# Minibinder edits against an HTH iclR-type domain-containing protein

The target is an HTH iclR-type domain-containing protein from Chloroflexota.

Target sequence: MYTHIYWQAWHALDAPGQQVLLTMPLAQGGTIAQISALSGLDEPTVDNALATLAHRSLVQVGGTLTDRRYTIHRLTETFLLTEALKWQT

Starting binder sequence: SDEDEAEMFEMFKGILERLLEQPDEFHVRFPKRIKDLLEEVAERDAEIYERAKEKLIDFFENHKDNHPELADIVKELFEDD

The predicted pose of the binder on its target:
């Protein structure tokens, strides 16, 4: 089951990394400024978290040198949204 | 675990609250994005889809006083069927 591998990756992240990663289903193709606005973290924190996420292959960097954009794979989006919304008391 | 999922849900609610305060670009894109992802979930597990739908409707209902456009978003997300 692929969710087990994603939960391991999730738990390996610090809190800013988790916050940025969970923001990505709503910020696909976003810039640091867009991700900062949605995550509630300042841009230097987001930049550092994205570098960590990219190093761990959890985000992909695209765009240009002056217009950098970040995406995540569809499977990562599905994991995040499903796990965030499936919990019930 | 249930604790992990509950923590993710609280974090996700915070992100949704910030989305509601963003430029119109995010409001236009949000319903299509979430609908597409929820349809993929429904193909895999109808029960999880209904739980997710209930949580999102509850979130929007609790925020509609400050964001009257949410009634249209709820319709776009869930009433085509």
């Amino acid at each position: 089951m692929y969710t087990h591998i994603y939960w391991q990756a999730w738990h390996a992240l610090d809190a800013p990394g988790q916050q940025v990663l969970l923001t990505m289903p709503l910020a696909q193709g976003g810039t640091i400024a867009q991700i900062s606005a949605l995550s509630g973290l300042d841009e230097p924190t987001v930049d550092n978290a994205l570098a960590t996420l990219a190093h761990r292959s959890l985000v992909q960097v695209g765009g240009t040198l002056t217009d950098r954009r970040y995406t995540i794979h569809r499977l990562t989006e599905t994991f995040l949204l499903t796990e965030a919304l499936k919990w019930q008391t | 675990s249930d604790e992990d999922e509950a923590e993710m849900f609280e974090m996700f609610k915070g992100i949704l609250e910030r989305l509601l305060e963003q430029p119109d670009e995010f409001h236009v894109r949000f319903p299509k994005r979430i609908k597409d992802l929820l349809e993929e979930v429904a193909e895999r597990d109808a029960e999880i889809y209904e739980r997710a739908k209930e949580k999102l409707i509850d979130f929007f209902e609790n925020h509609k006083d400050n964001h009257p456009e949410l009634a249209d978003i709820v319709k776009e997300l869930f009433e085509d069927d």

All structures and binding effects described here are computed, and none is measured.

## 1. F12I

F12I is inferior by the score to the parent (the best design so far, here the starting binder). Phe12, in binder helix 1, lies against the target's Leu22, Leu26, Leu81, Ala84 and Leu85. Isoleucine reaches only Leu22 and Ala84, so it is probably too small for this hydrophobic site.

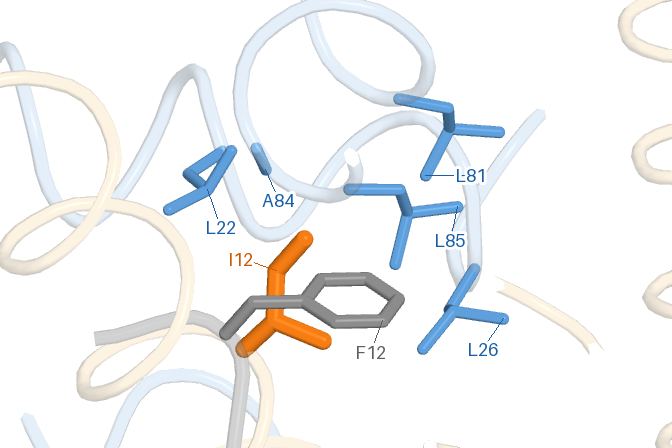
F12I beside target Leu22, Leu26, Leu81, Ala84 and Leu85, with the old side chain gray, the new one orange and target residues blue. Each close-up shows one of several predicted models, with close polar atoms joined by dashes; the text goes by what most predictions agree on, which may be fewer bonds.

## 2. E5N

The predicted effect of E5N is neutral, and the parent stays. Glu5 in helix 1 touches target Trp7 and Trp87 and forms a salt bridge with Lys86, but sits near the like-charged Glu83. Asparagine keeps Trp87 and hydrogen-bonds to Glu83, which may offset losing the bridge.

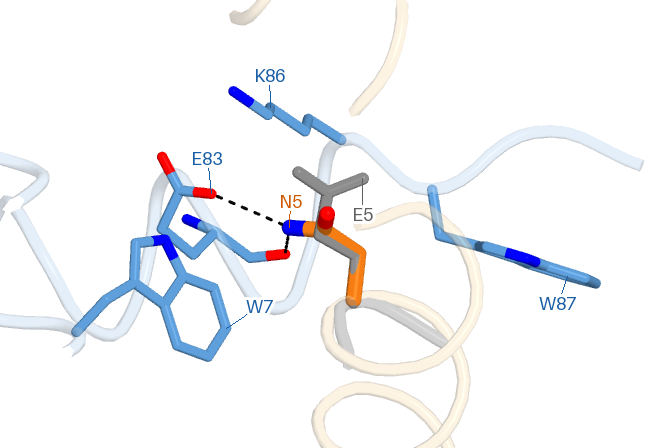
E5N with target Trp7, Glu83, Lys86 and Trp87.

## 3. E5M

E5M scores level with the parent and is not kept. Methionine preserves the packing against target Trp7, Lys86 and Trp87 while removing both the salt bridge and the repulsion from Glu83. Those two charge effects may roughly cancel.

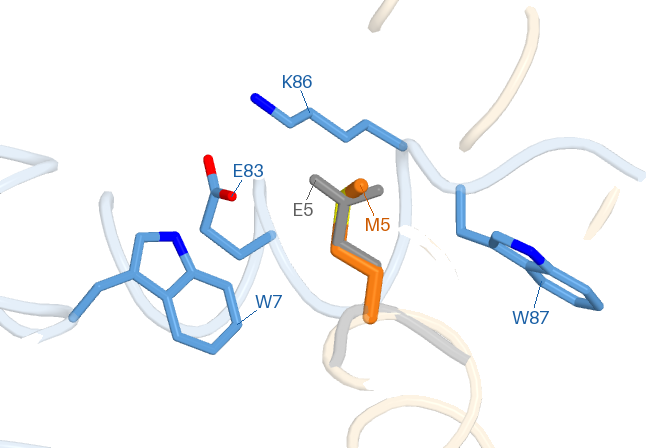
E5M near the target's Trp7, Glu83, Lys86 and Trp87.

## 4. A52F

A52F has a negative predicted effect. In helix 3, both alanine and phenylalanine touch target Leu85, so the ring finds no new partner. The binder's Phe9 and Phe12 lose target Ala84, and its Asp2 loses Trp87, suggesting that the extra bulk displaces helix 1.

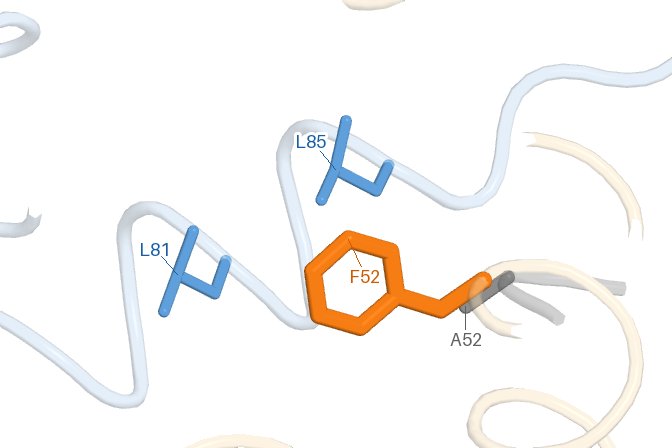
A52F next to target Leu81 and Leu85.

## 5. L16A

With L16A, the score is essentially unchanged and the parent stands. Leu16 in helix 1 rests on target Leu26, which alanine only grazes. The binder's Ile15 picks up target Leu38 and its Phe9 moves from Leu85 to Trp87, small adjustments that may compensate.

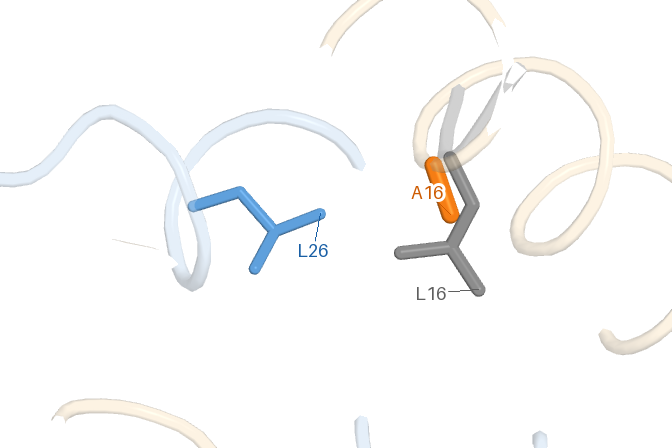
L16A and target Leu26.

## 6. L37R

L37R is superior by the score and becomes the parent. Leu37 in helix 2 lies against target Arg74, Glu77 and Leu81. Arginine still packs against Glu77 and Leu81 and adds a salt bridge to Glu77. That pairing appears to outweigh the nearby positive charge of Arg74 and the loss of the bridge between Arg74 and binder Asp36.

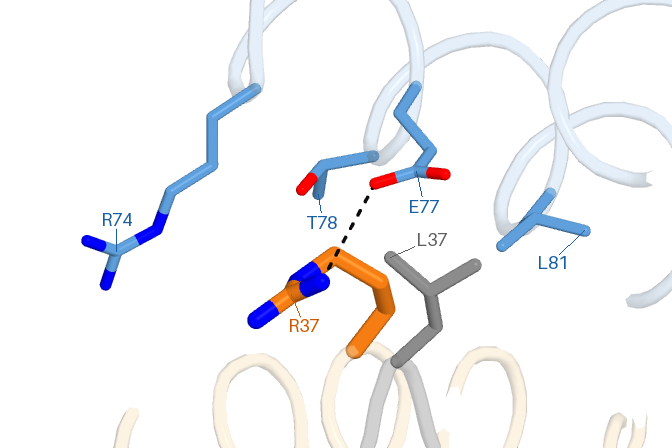
L37R with target Arg74, Glu77, Thr78 and Leu81.

## 7. L19D

The predicted effect of L19D is strongly negative. Leu19 in helix 1 makes a hydrophobic contact with target Leu38. With aspartate, the binder cannot be placed reliably, so its new contacts are unknown. The cost of putting a charge against a nonpolar surface is a plausible cause.

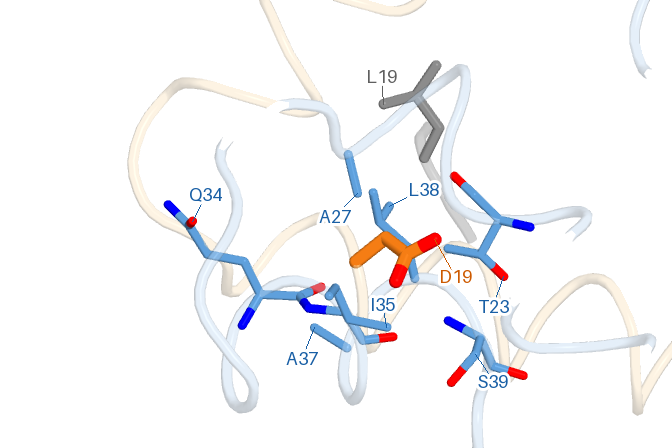
L19D laid onto the parent's pose, near target Thr23, Ala27, Gln34, Ile35, Ala37, Leu38 and Ser39.

## 8. A6R

A6R has a positive predicted effect and is carried forward with L37R. Alanine and arginine at this helix 1 position both touch target Trp87. Arginine can lay its charged end over an aromatic ring, which may help, but the contacts alone do not explain the gain.

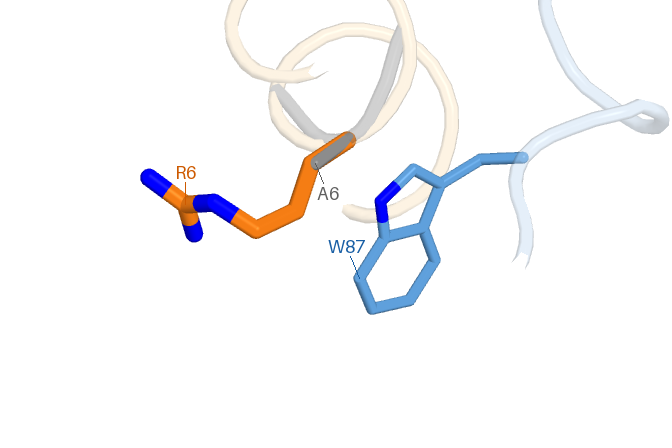
A6R beside target Trp87.

## 9. L56H

By the score, L56H is far inferior to the parent. Leu56 in helix 3 packs against target Leu85, whereas the more polar histidine holds no consistent contact with the target. Helix 2 also changes: binder Phe30 leaves target Leu26 for Gln34, and binder Arg29 approaches the like-charged target Arg69. Leu56 therefore seems to support the overall pose.

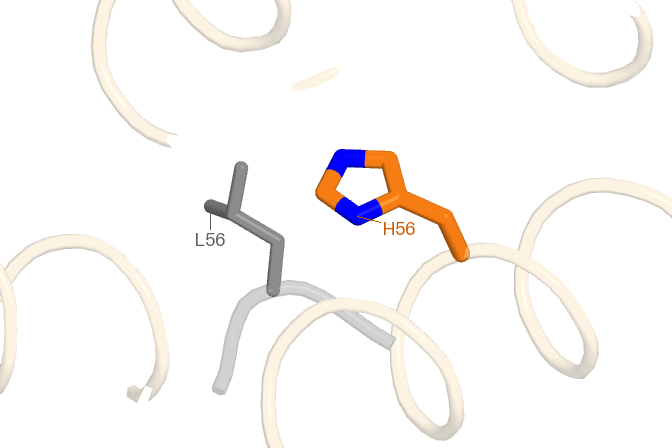
L56H with the old binder laid onto the new pose and no target residue close enough to draw.

## 10. R18Q

R18Q gives an inferior design by the score. Arg18 in helix 1 runs along target Leu38, Ser39 and Gly40, where a helix gives way to a loop. The shorter, neutral glutamine keeps only Leu38, so reach probably matters here.

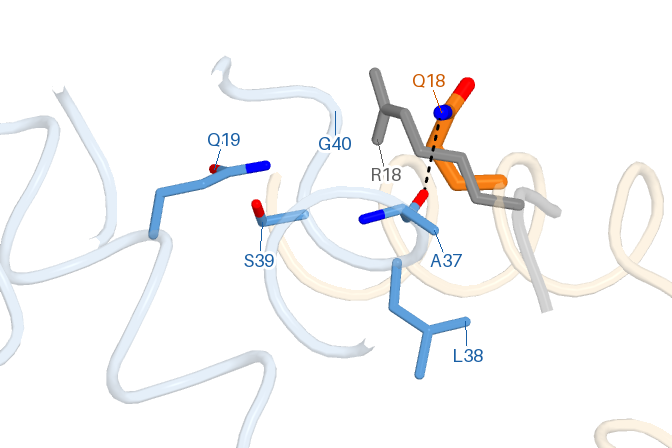
R18Q with target Gln19, Ala37, Leu38, Ser39 and Gly40.

## 11. R51Y

For R51Y, the predicted effect is negative. Arg51 in helix 3 touches Lys86 and Gln88 in the target's terminal loop and hydrogen-bonds to the Lys86 backbone. Tyrosine retains only the packing on Gln88, and its rigid ring seems a poor substitute for a flexible hydrogen-bond donor.

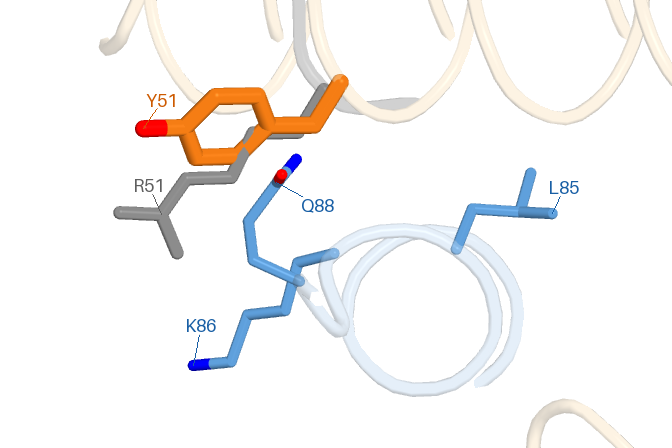
R51Y near target Leu85, Lys86 and Gln88.

## 12. R6V

R6V is inferior by the score, so the binder keeps Arg6. Valine still touches target Trp87, while binder Ile15 loses target Gln19. Arginine now outscores two short nonpolar residues here, which fits a benefit from length or charge beside the tryptophan. Valine is also less suited to a helix.

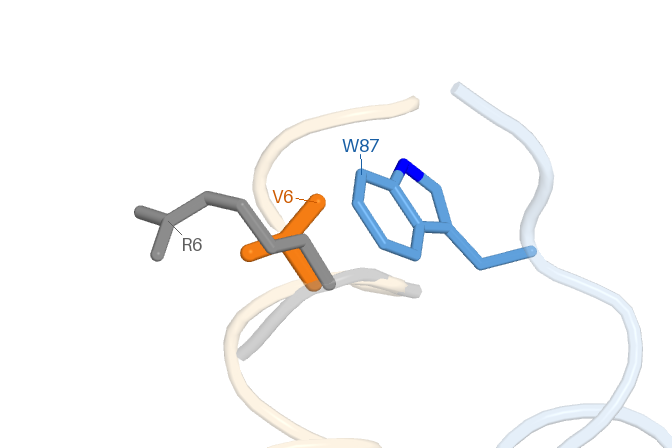
R6V against target Trp87.

## 13. F30Y

The predicted effect of F30Y is positive, and it joins A6R/L37R in the parent. Both rings pack against target Leu26 from helix 2. The added hydroxyl shows no hydrogen bond to the target, and binder Phe12 loses its contact with target Leu81, so the contacts leave the improvement unexplained.

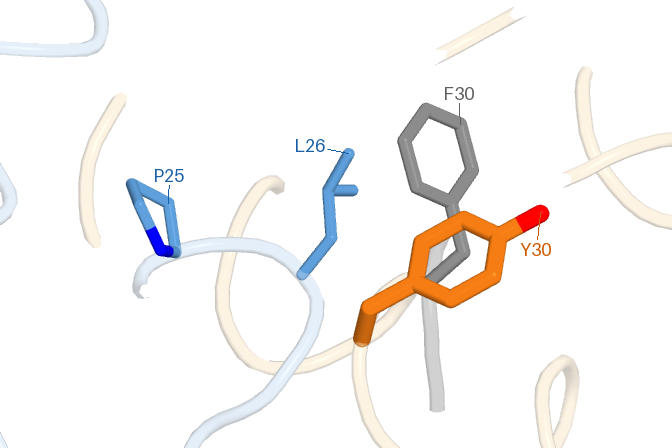
F30Y with target Pro25 and Leu26.

## 14. I34W

I34W proves far inferior by the score. Ile34 in helix 2 touches target Leu81. Tryptophan keeps that contact, adds Pro25 and Leu26, and hydrogen-bonds to the Pro25 backbone. These additions do not account for the drop, though the large ring may crowd a space that suits isoleucine.

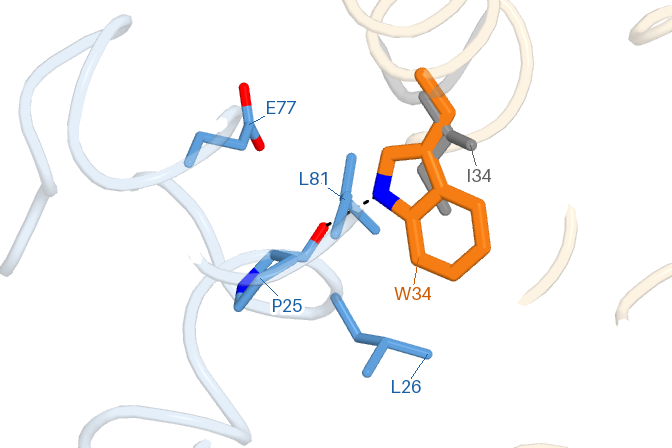
I34W among target Pro25, Leu26, Glu77 and Leu81.

## 15. F12Y

F12Y has a strongly negative predicted effect. Tyrosine keeps the contacts of Phe12 with target Leu22, Leu26, Ala84 and Leu85 and also reaches Leu81, but its hydroxyl finds no partner on the target. Binder Met11 and Leu19 lose target Leu22 and Leu26, respectively. Together with F12I, this suggests that the site needs a side chain that is both large and fully nonpolar.

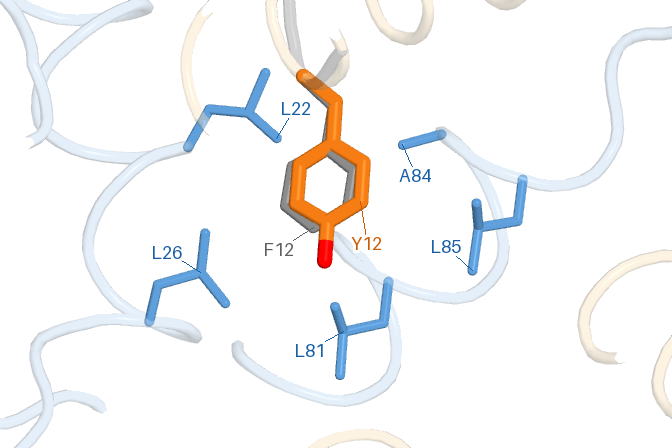
F12Y among target Leu22, Leu26, Leu81, Ala84 and Leu85.

## 16. E5N

On the A6R/F30Y/L37R parent, the predicted effect of E5N is neutral, and Glu5 stays. As in design 2, asparagine trades the salt bridge with target Lys86 for hydrogen bonds to the side chain and backbone of Glu83, while still touching Trp87. The exchange again appears even.

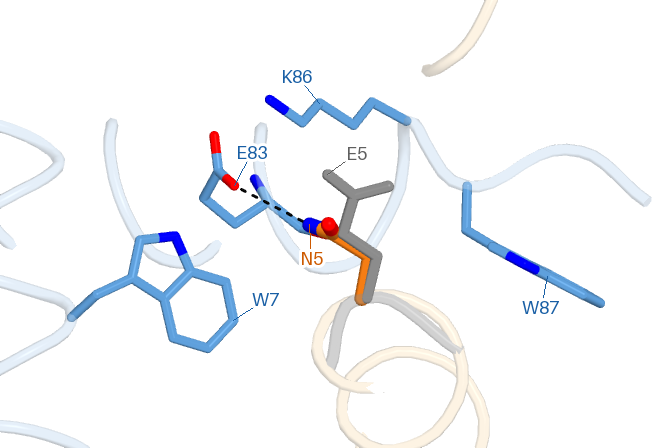
E5N alongside target Trp7, Glu83, Lys86 and Trp87.

## 17. R33K

The R33K design is far inferior by the score. Arg33 in helix 2 touches target Gln28 and forms a salt bridge with Glu77. Lysine has the same charge but only brushes these residues and Pro25. The bridge probably depends on arginine's longer reach and broad guanidinium group.

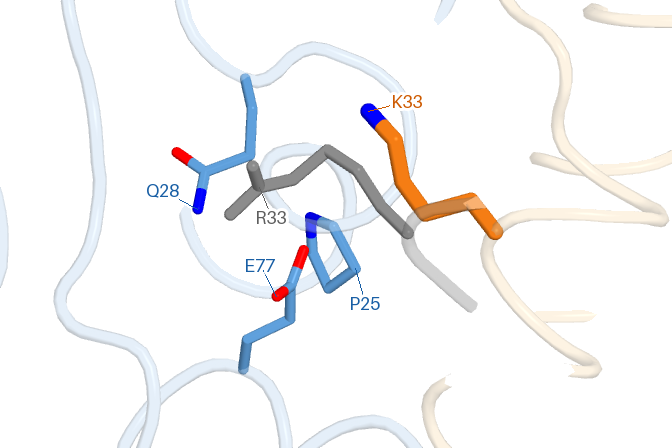
R33K with target Pro25, Gln28 and Glu77.

## 18. D4I

D4I has a negative predicted effect. Asp4, near the start of helix 1, rests on target Trp7 and hydrogen-bonds to His11. Isoleucine touches both but cannot form that bond, and binder Met8 loses target Phe79. Nonpolar packing seems not to replace the polar interaction.

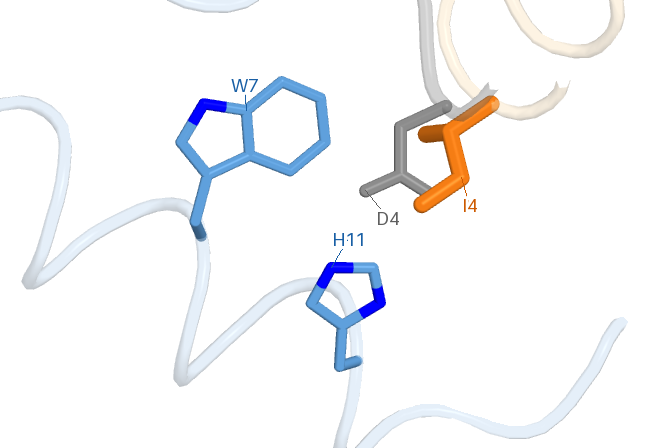
D4I beside target Trp7 and His11.

## 19. L16A

Applied to the A6R/F30Y/L37R parent, L16A is far inferior by the score. Alanine again all but loses target Leu26, and in helix 3, binder Ile48 loses target Thr82 while binder Arg51 stops packing against Lys86. Since the same edit is neutral in design 5, its cost appears to depend on the rest of the binder. Neither the contacts nor the designs single out which retained edit matters.

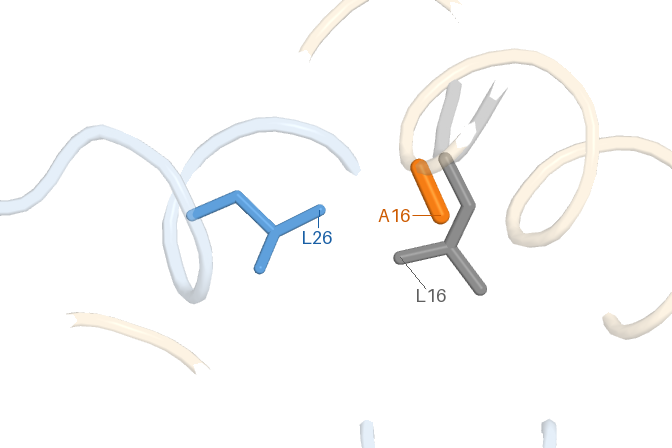
L16A next to target Leu26.

## The best design

The best design is A6R/F30Y/L37R, from design 13. It is far superior to the starting binder by the score, and its interface is predicted with confidence.

Final binder sequence: SDEDEREMFEMFKGILERLLEQPDEFHVRYPKRIKDRLEEVAERDAEIYERAKEKLIDFFENHKDNHPELADIVKELFEDD

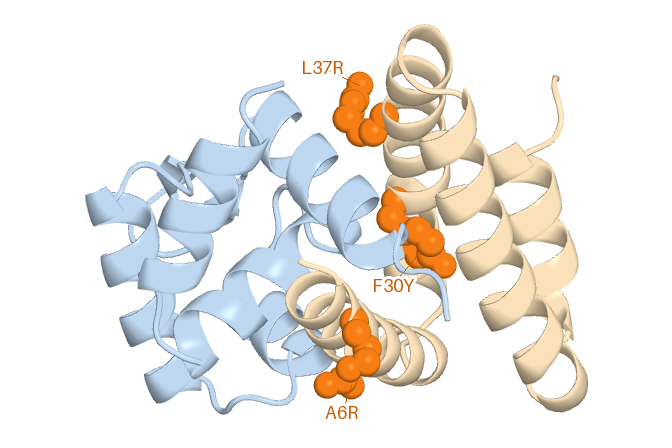
The final complex, with the target pale blue, the binder pale orange and the side chains that differ from the start as orange spheres.

## What the predictions favor

The predictions favor close-fitting nonpolar side chains over the target's Leu22, Leu26, Leu38, Leu81, Ala84 and Leu85. The binder supplies Phe12 at the center, with Leu16, Leu19, Ile34 and Leu56 around it and a small Ala52. Tyrosine is preferred to phenylalanine at binder position 30, beside target Leu26. The binder's Met8, Phe9, Met11 and Ile15 also make hydrophobic contacts but are untested.

Around this patch, the predictions favor arginine at binder positions 33 and 37 for target Glu77, at 6 for Trp87, at 18 for Leu38 through Gly40, and at 51 for Lys86 and Gln88. Binder Asp4 suits target His11, while binder position 5 accepts glutamate, asparagine or methionine about equally.

The disfavored binder edits add polarity at 12, 19 or 56, add bulk at 34 or 52, or replace the favored arginines, even with lysine at 33. Smaller side chains are also disfavored at 12 and, in the final binder, at 16, so an edit tolerated in one parent needs checking again in the next.